Researcher: The site is largely an oily stretch of loop with exposed backbone groups, so a binder has to cover hydrophobic side chains while satisfying hydrogen bonds. The target is a reverse transcriptase RNase H-like domain-containing protein from Austropuccinia psidii MF-1.

Target sequence: MTEETVKEYEELKNSLINAPFLLMPDWKLPFKLYIDACVEGLGAALHQTRIINENPVEGLICFISRQIKPTEERYGESQMECLCLVWALEKLHYYLDGKVFDVITDCNAVKSLFKMKTPNRNMSRWQIAIQEYRGNMTIVHKSGNIY

Starting minibinder: MEEIKRLIAELEKALNENDAEEYVRLYNELLPLGYGEIARLKSEGDAEGYKEIMKLNKEASKLFIKFMEIPERKYYREKRNQ

Structure prediction before any mutation:
Amino acid sequence: MTEETVKEYEELKNSLINAPFLLMPDWKLPFKLYIDACVEGLGAALHQTRIINENPVEGLICFISRQIKPTEERYGESQMECLCLVWALEKLHYYLDGKVFDVITDCNAVKSLFKMKTPNRNMSRWQIAIQEYRGNMTIVHKSGNIY
Amino acid sequence: MEEIKRLIAELEKALNENDAEEYVRLYNELLPLGYGEIARLKSEGDAEGYKEIMKLNKEASKLFIKFMEIPERKYYREKRNQ
């Protein structure tokens, strides 16, 4: 665990606290779910793009985070991002159940989660946990802006 | 800026009275005004005005978080499927 990683996590928290006016969800529009995991924590940000004053605005609906559990410290980078997705879907079920959304991630392992034919025990459990979202969820490997 | 302050005061009142429909109506009024004011202050380079609107944003965000955490979230949840 490095000072740089802790600093990045704190900077993310601070930027979210200072985000412009939070959006109330428009239940007829698709959502964007940004996920990110690091050695100290899991984070997820729920966004929507709206037309406000005739301009498209991508805004924040809510942000959730938690610290890594001791049992999770041994996970590799790929497993951590998959865990982050599963955790975020569970916590944000209220918003995402039955709704269309994209998951924005910088980790290819998340996109591969559904294609894995011989998953290990964790991946098997995680594949099951996300089954209810398969019809409405699209996993996007980002190459642009995350937030 | 004065209209934004008025709306925030009315949002707090609606929250305290458990009037979820009034809260949502007021917030839908606030949102375009808030984003519009932020854009205007940025384009004009008005640093003091920007500081003030961000203070108001923090106040509005605190009320928003309270609204989403209380039992009236059940009412708002029921509206998501209309």

How do they fit together?

Modeller: Structures and outcomes alike come from a prediction model, with no laboratory measurement behind them. The binder's second and third helices flank the target loop running from Ala19 to Trp27, and the far end of the third reaches the target's Tyr94, Tyr95 and Asp97. Every edit is to the binder, and each variant is compared with the working design, the best so far.

Researcher: What happens with isoleucine in place of Leu30 and phenylalanine in place of Gly34?

Modeller: Predicted binding is greatly reduced, and no reliable complex emerges. In the starting design Leu30 rests against the target's Phe21, which Gly34 just grazes. A ring replacing glycine may crowd Phe21, though the two edits cannot be separated.

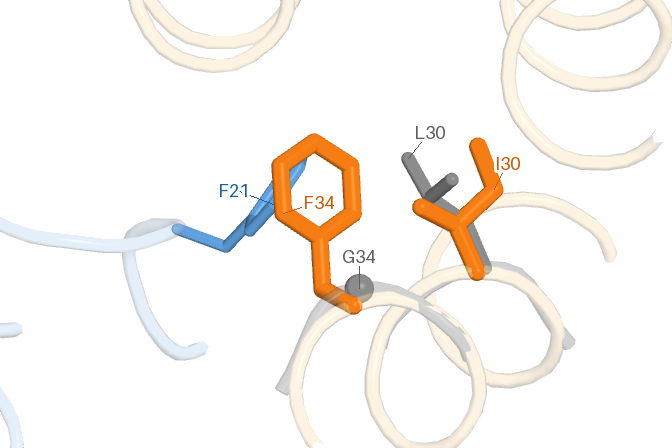
Phenylalanine in place of Gly34 and isoleucine in place of Leu30, overlaid on the earlier pose near the target's Phe21, with old side chains gray, new ones orange and target residues blue. Dashes in these pictures mark polar contacts in a single prediction; only those that persist from model to model count as bonds in the text.

Researcher: And asparagine in place of Tyr27?

Modeller: That is expected to hurt, and it leaves the binding mode uncertain. Tyr27 covers the target's Leu22 and Met24 while hydrogen bonding to the Leu22 backbone. Asparagine is probably too short and polar to do both.

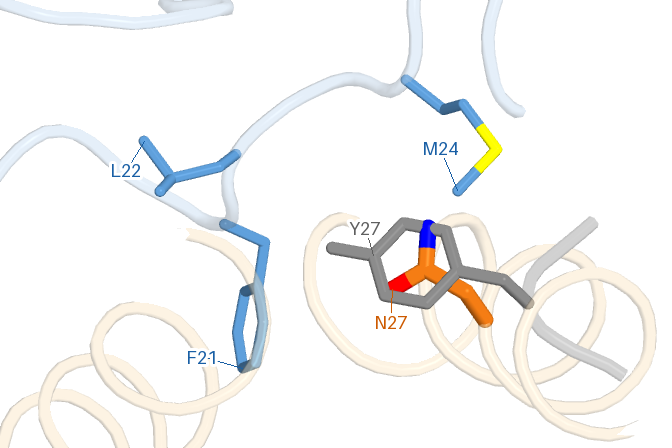
Asparagine in place of Tyr27, with the target's Phe21, Leu22 and Met24.

Researcher: How about valine in place of Pro32 with tryptophan in place of Ile53, both in the binder?

Modeller: The pair is predicted to be strongly deleterious, with no trustworthy placement. Pro32 hydrogen bonds through its backbone to the target's Asn53, and Ile53 touches the target's Phe21. Tryptophan may be too bulky there, or removing proline may reshape the second helix.

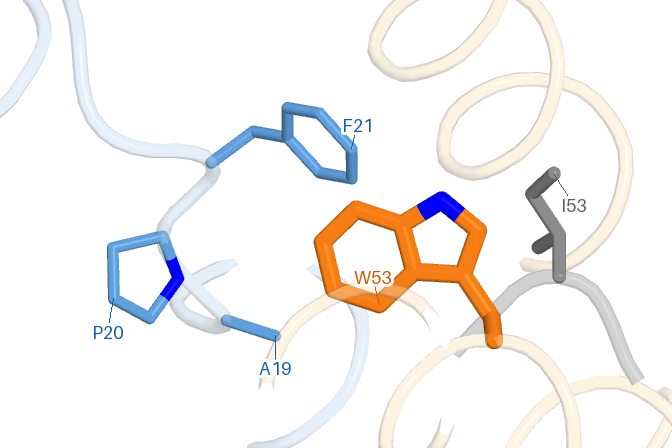
Tryptophan in place of Ile53, with the target's Ala19, Pro20 and Phe21.

Researcher: What of methionine in place of Tyr27 and glutamate in place of Arg77?

Modeller: Predicted binding falls sharply, and the model cannot settle on a complex. Methionine is hydrophobic but lacks tyrosine's hydroxyl for the target's Leu22 backbone. Glutamate reverses the charge of a third-helix residue lying against the target's Tyr94. Either could contribute.

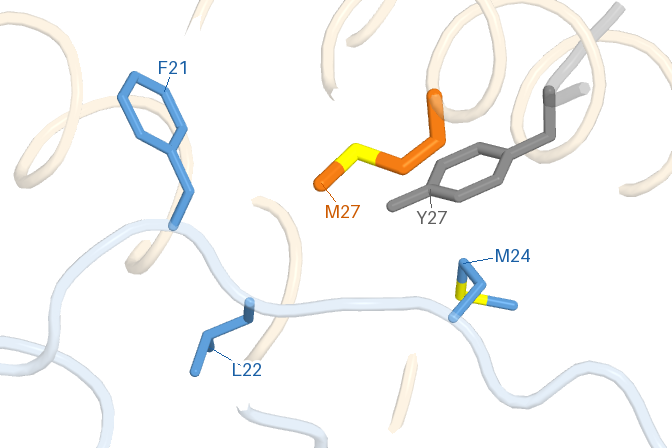
Methionine in place of Tyr27, with the target's Phe21, Leu22 and Met24.

Researcher: Suppose we take tryptophan in place of Tyr27 and leucine in place of Tyr76.

Modeller: Together they are expected to hurt. The tryptophan preserves both the packing and the hydrogen bond to the target's Leu22 backbone. Leucine, however, gives up Tyr76's hold on the target's Met24, Pro25 and Trp27, including a hydrogen bond to the Pro25 backbone. That makes it the likelier cause, though neither edit is isolated.

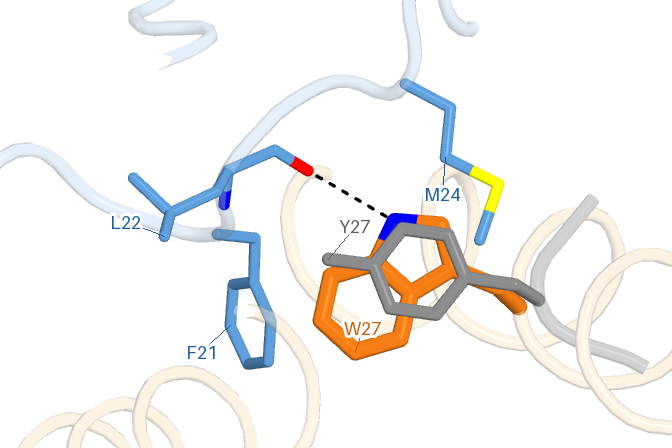
Tryptophan in place of Tyr27, with the target's Phe21, Leu22 and Met24.

Researcher: What about glutamate in place of Lys58 and tyrosine in place of Phe64?

Modeller: Predicted binding is improved, and both edits enter the working design. Tyr64 retains phenylalanine's packing on the target's Leu22, Leu23 and Met24 and adds hydrogen bonds to the backbone of its Leu23 and Ile61. Lys58 only brushes the target's Asn18, and glutamate has no lasting contact. The hydroxyl is a plausible contributor, but the charge change could matter too.

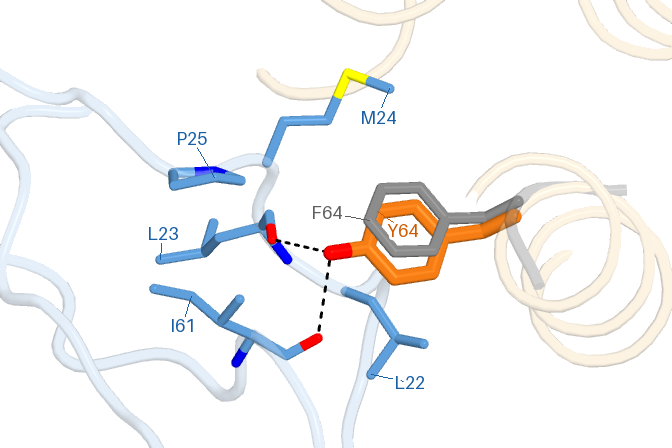
Tyrosine in place of Phe64, with the target's Leu22, Leu23, Met24, Pro25 and Ile61.

Researcher: Does phenylalanine in place of the binder's Tyr23 matter?

Modeller: It is predicted to be neutral, so tyrosine stays. Either ring leans on the target's Met24, suggesting that this second-helix position has little use for the hydroxyl.

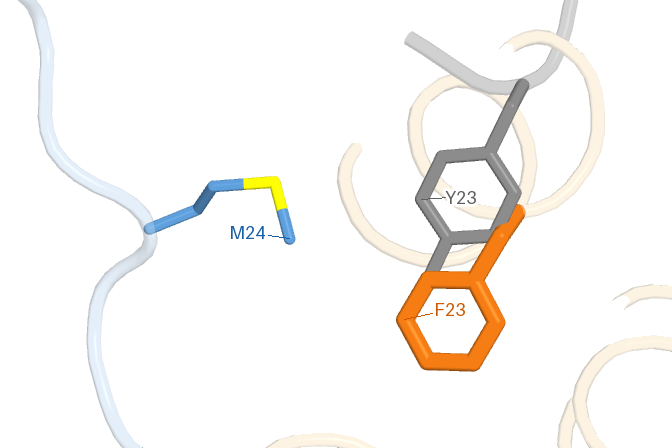
Phenylalanine in place of Tyr23, with the target's Met24.

Researcher: And arginine in place of Pro32 with lysine in place of Arg80?

Modeller: This variant is predicted to be deleterious. Arg32 keeps the backbone hydrogen bond to the target's Asn53. Lys80 still bonds to the backbone of the target's Tyr94 and Asp97, but loses arginine's packing on Asp97 and its bond with Lys99. The slimmer side chain or the missing proline could be responsible.

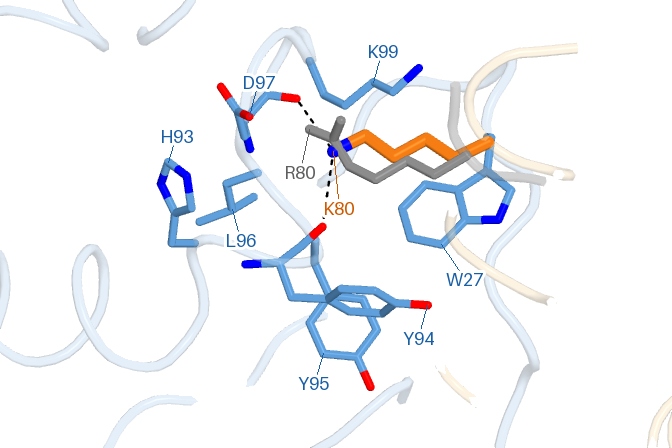
Lysine in place of Arg80, with target residues including Trp27, Tyr94, Asp97 and Lys99.

Researcher: What if phenylalanine in place of Tyr23 comes with glutamine in place of Asn57?

Modeller: Predicted binding is reduced. Since the phenylalanine is neutral alone, the glutamine is implicated. From the third helix, Asn57 hydrogen bonds to the backbone of the target's Ala19 and Phe21. Glutamine still touches Pro20 and Phe21 but loses those bonds, presumably because its extra carbon puts the amide out of position.

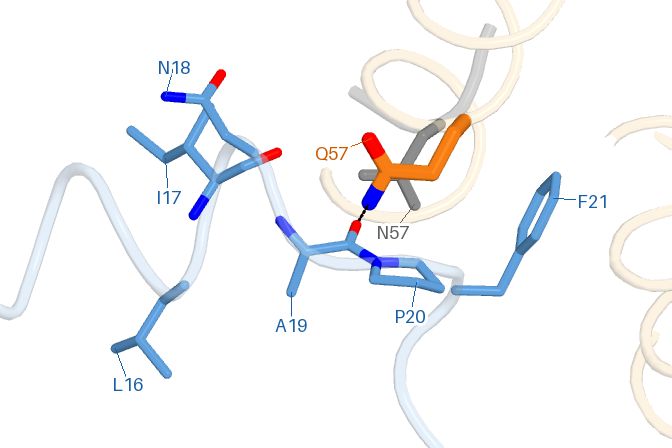
Glutamine in place of Asn57, with target residues including Ala19, Pro20 and Phe21.

Researcher: How do valine in place of Gly36 and glycine in place of Ile38 fare?

Modeller: They are expected to hurt badly, and no dependable pose is found. Ile38 covers the target's Pro20 and Phe21, while Gly36 skims its Asn53. Glycine strips away that cover and may loosen the helix, and valine adds bulk that may not fit.

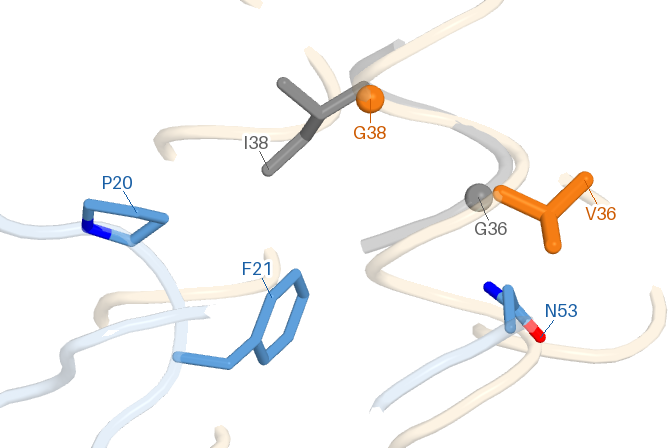
Glycine in place of Ile38 and valine in place of Gly36, overlaid on the earlier pose with the target's Pro20, Phe21 and Asn53.

Researcher: And leucine in place of Val24 with histidine in place of Asn57?

Modeller: The predicted loss of binding is large, with the docking left uncertain. Leucine enlarges a side chain that meets the target's Met24. Histidine can hydrogen bond, but its ring probably cannot match asparagine's fit to the target backbone. The blame may be shared.

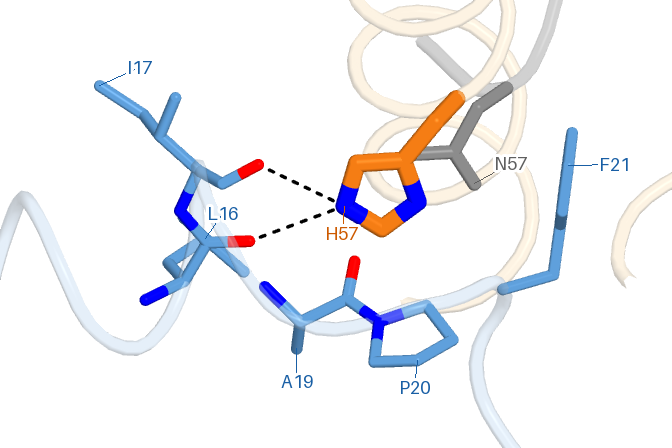
Histidine in place of Asn57, with target residues including Ala19, Pro20 and Phe21.

Researcher: What does leucine in place of Phe67 do?

Modeller: It is predicted to be deleterious. Phe67 presses on the target's Met24 from the third helix, whereas leucine hardly reaches it. Aromatic rings pair well with methionine, and hydrophobicity alone seems insufficient here.

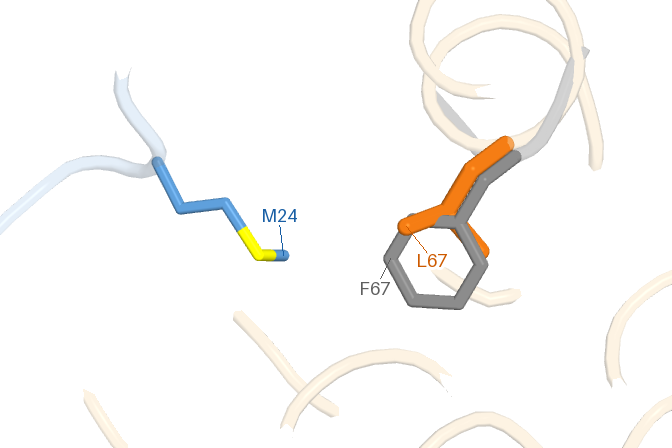
Leucine in place of Phe67, with the target's Met24.

Researcher: Consider glutamine in place of Asn28 and glutamine in place of Tyr64.

Modeller: These are expected to help, and the working design takes both. Neither residue at binder position 28 holds a steady contact. Gln64 still meets the target's Leu22 and Met24 but gives up Leu23 and tyrosine's hydrogen bonds, so those bonds appear dispensable. The binder's Met68 gains the target's Pro25, while its Val24 leaves Met24. These contacts do not readily explain the gain.

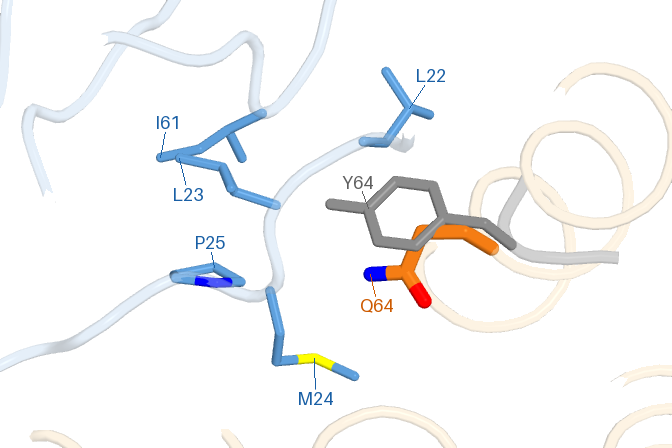
Glutamine in place of Tyr64, with the target's Leu22, Leu23, Met24, Pro25 and Ile61.

Researcher: How about phenylalanine in place of Asn57?

Modeller: That single edit is predicted to be strongly deleterious, and no credible complex forms. The ring cannot hydrogen bond to the backbone of the target's Ala19 and Phe21, and is probably too large for the space.

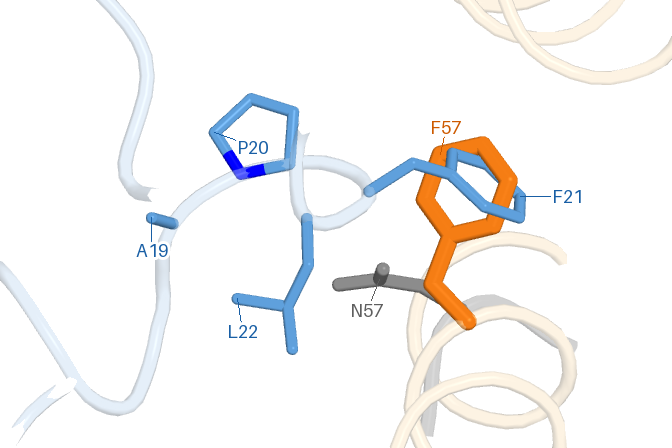
Phenylalanine in place of Asn57, overlaid on the earlier pose with the target's Ala19, Pro20, Phe21 and Leu22.

Researcher: What about phenylalanine in place of Gln64 with glutamate in place of Arg77?

Modeller: Predicted binding is reduced, even though Phe64 recovers contact with the target's Leu23. Glu77 touches the target's Trp27, abandoning arginine's packing and backbone hydrogen bond with Tyr94. A negative charge may sit poorly near the target's Asp97, or glutamine may simply suit position 64 better.

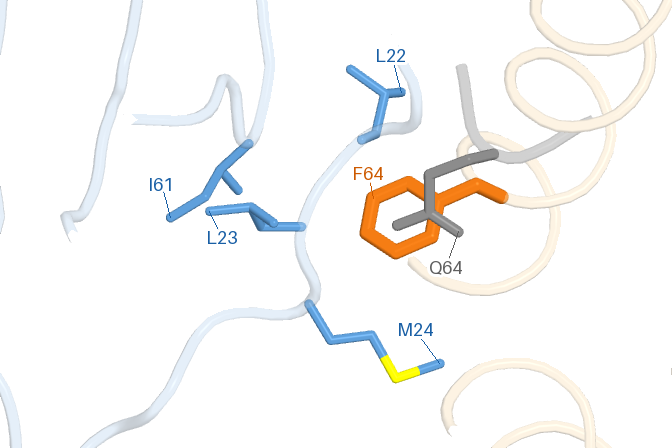
Phenylalanine in place of Gln64, with the target's Leu22, Leu23, Met24 and Ile61.

Researcher: And tryptophan in place of Arg77?

Modeller: Predicted binding is unchanged, and arginine is retained. Tryptophan makes no persistent target contact, so Arg77's interactions with the target's Tyr94 seem to contribute little. If glutamate does hurt here, losing those contacts is unlikely to be why.

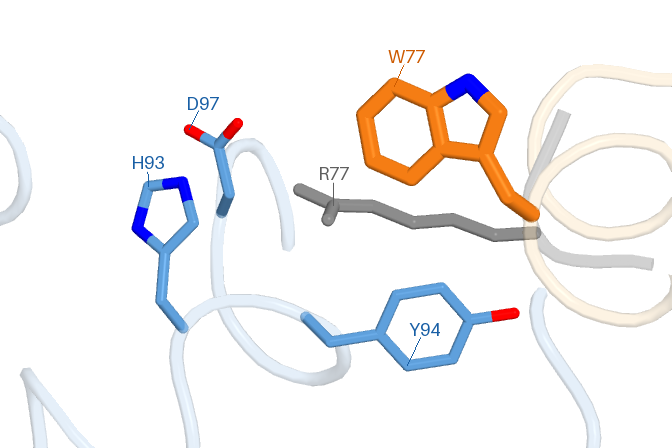
Tryptophan in place of Arg77, with the target's His93, Tyr94 and Asp97.

Researcher: What comes of lysine in place of Pro32 and glutamine in place of Asn57?

Modeller: The combination is expected to hurt severely, and the binder has no convincing placement. Glutamine presumably misses the target's Ala19 and Phe21 backbone again. Removing the proline beside the target's Asn53 may add to the damage, but its own effect is unresolved.

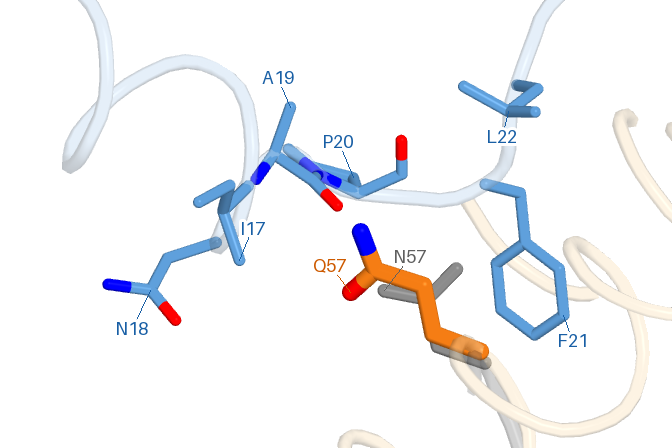
Glutamine in place of Asn57, overlaid on the earlier pose with target residues including Ala19, Pro20 and Phe21.

Researcher: And glutamine in place of Pro71?

Modeller: It is predicted to be strongly beneficial and joins the working design. Pro71 has no steady contact, and glutamine only grazes the target's Tyr94. Yet the binder's Met68 and Glu72 now settle against Tyr94, and its Tyr75 hydrogen bonds to the target's Asp97. Proline disrupts helical hydrogen bonding, so replacing it probably lets the third helix present these neighbours better.

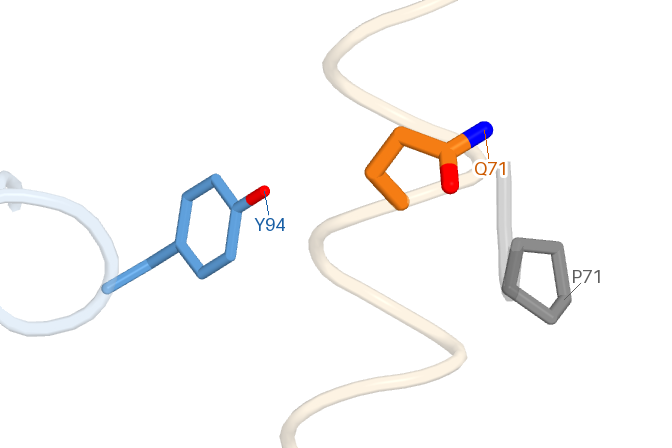
Glutamine in place of Pro71 near the target's Tyr94, with the old binder overlaid on the new pose.

Researcher: How do phenylalanine in place of Tyr35 and tyrosine in place of Met68 do?

Modeller: Predicted binding is reduced. Phe35 touches more of the target's hydrophobic patch but loses the hydrogen bond to the Phe21 backbone, as does the binder's Asn57. Tyr68 trades the target's Tyr95 for Met24. The lost bonds may outweigh the added packing, though either edit could be responsible.

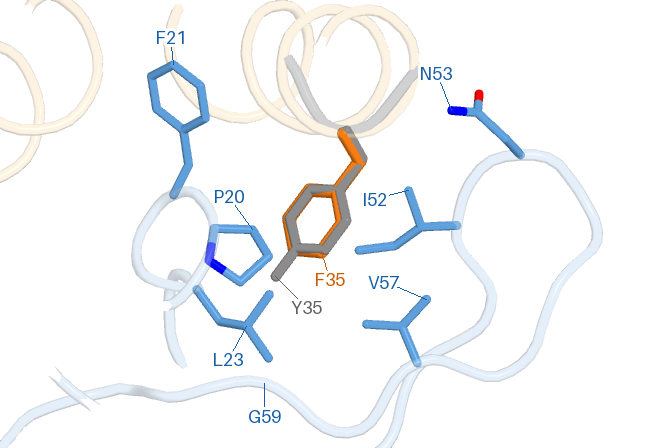
Phenylalanine in place of Tyr35, with target residues including Pro20, Phe21, Leu23, Ile52 and Val57.

Researcher: Which design comes out best overall?

Modeller: The one with glutamine in place of Asn28, Phe64 and Pro71, and glutamate in place of Lys58. Its modelled interface is confident, and predicted binding is greatly improved over the start.

Final sequence: MEEIKRLIAELEKALNENDAEEYVRLYQELLPLGYGEIARLKSEGDAEGYKEIMKLNEEASKLQIKFMEIQERKYYREKRNQ

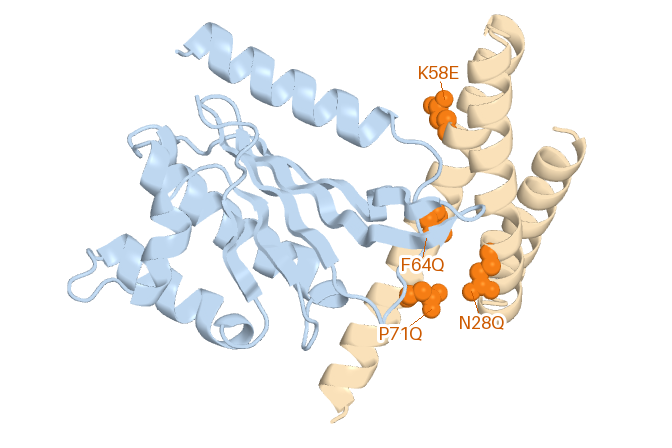
The final complex, with the target pale blue, the binder pale orange and side chains that differ from the start as orange spheres.

Researcher: What does this target want from a binder?

Modeller: The predictions favor hydrogen bonds to the loop's backbone, surrounded by close hydrophobic packing. In the binder, that means asparagine at 57 and a ring able to donate a hydrogen bond at 27, and probably at 35. Leu30, Leu31, Ile38, Ile53 and Ala60 enclose the target's Phe21. Aromatic rings at binder positions 23 and 67 meet the target's Met24, while position 64 accepts glutamine.

The predictions also favor a third helix without proline at 71. In the best design, the binder's Met68, Glu72, Tyr75 and Tyr76 gather around the target's Tyr94, and its Lys79 forms a salt bridge with the target's Asp97, while Arg77 and Arg80 no longer figure in the interface.

Avoid lengthening or enlarging Asn57, or shrinking Tyr27 or Phe67. On the weaker evidence of paired edits, be wary of crowding the target's Phe21, stripping Ile38, replacing Pro32 or putting glutamate at 77.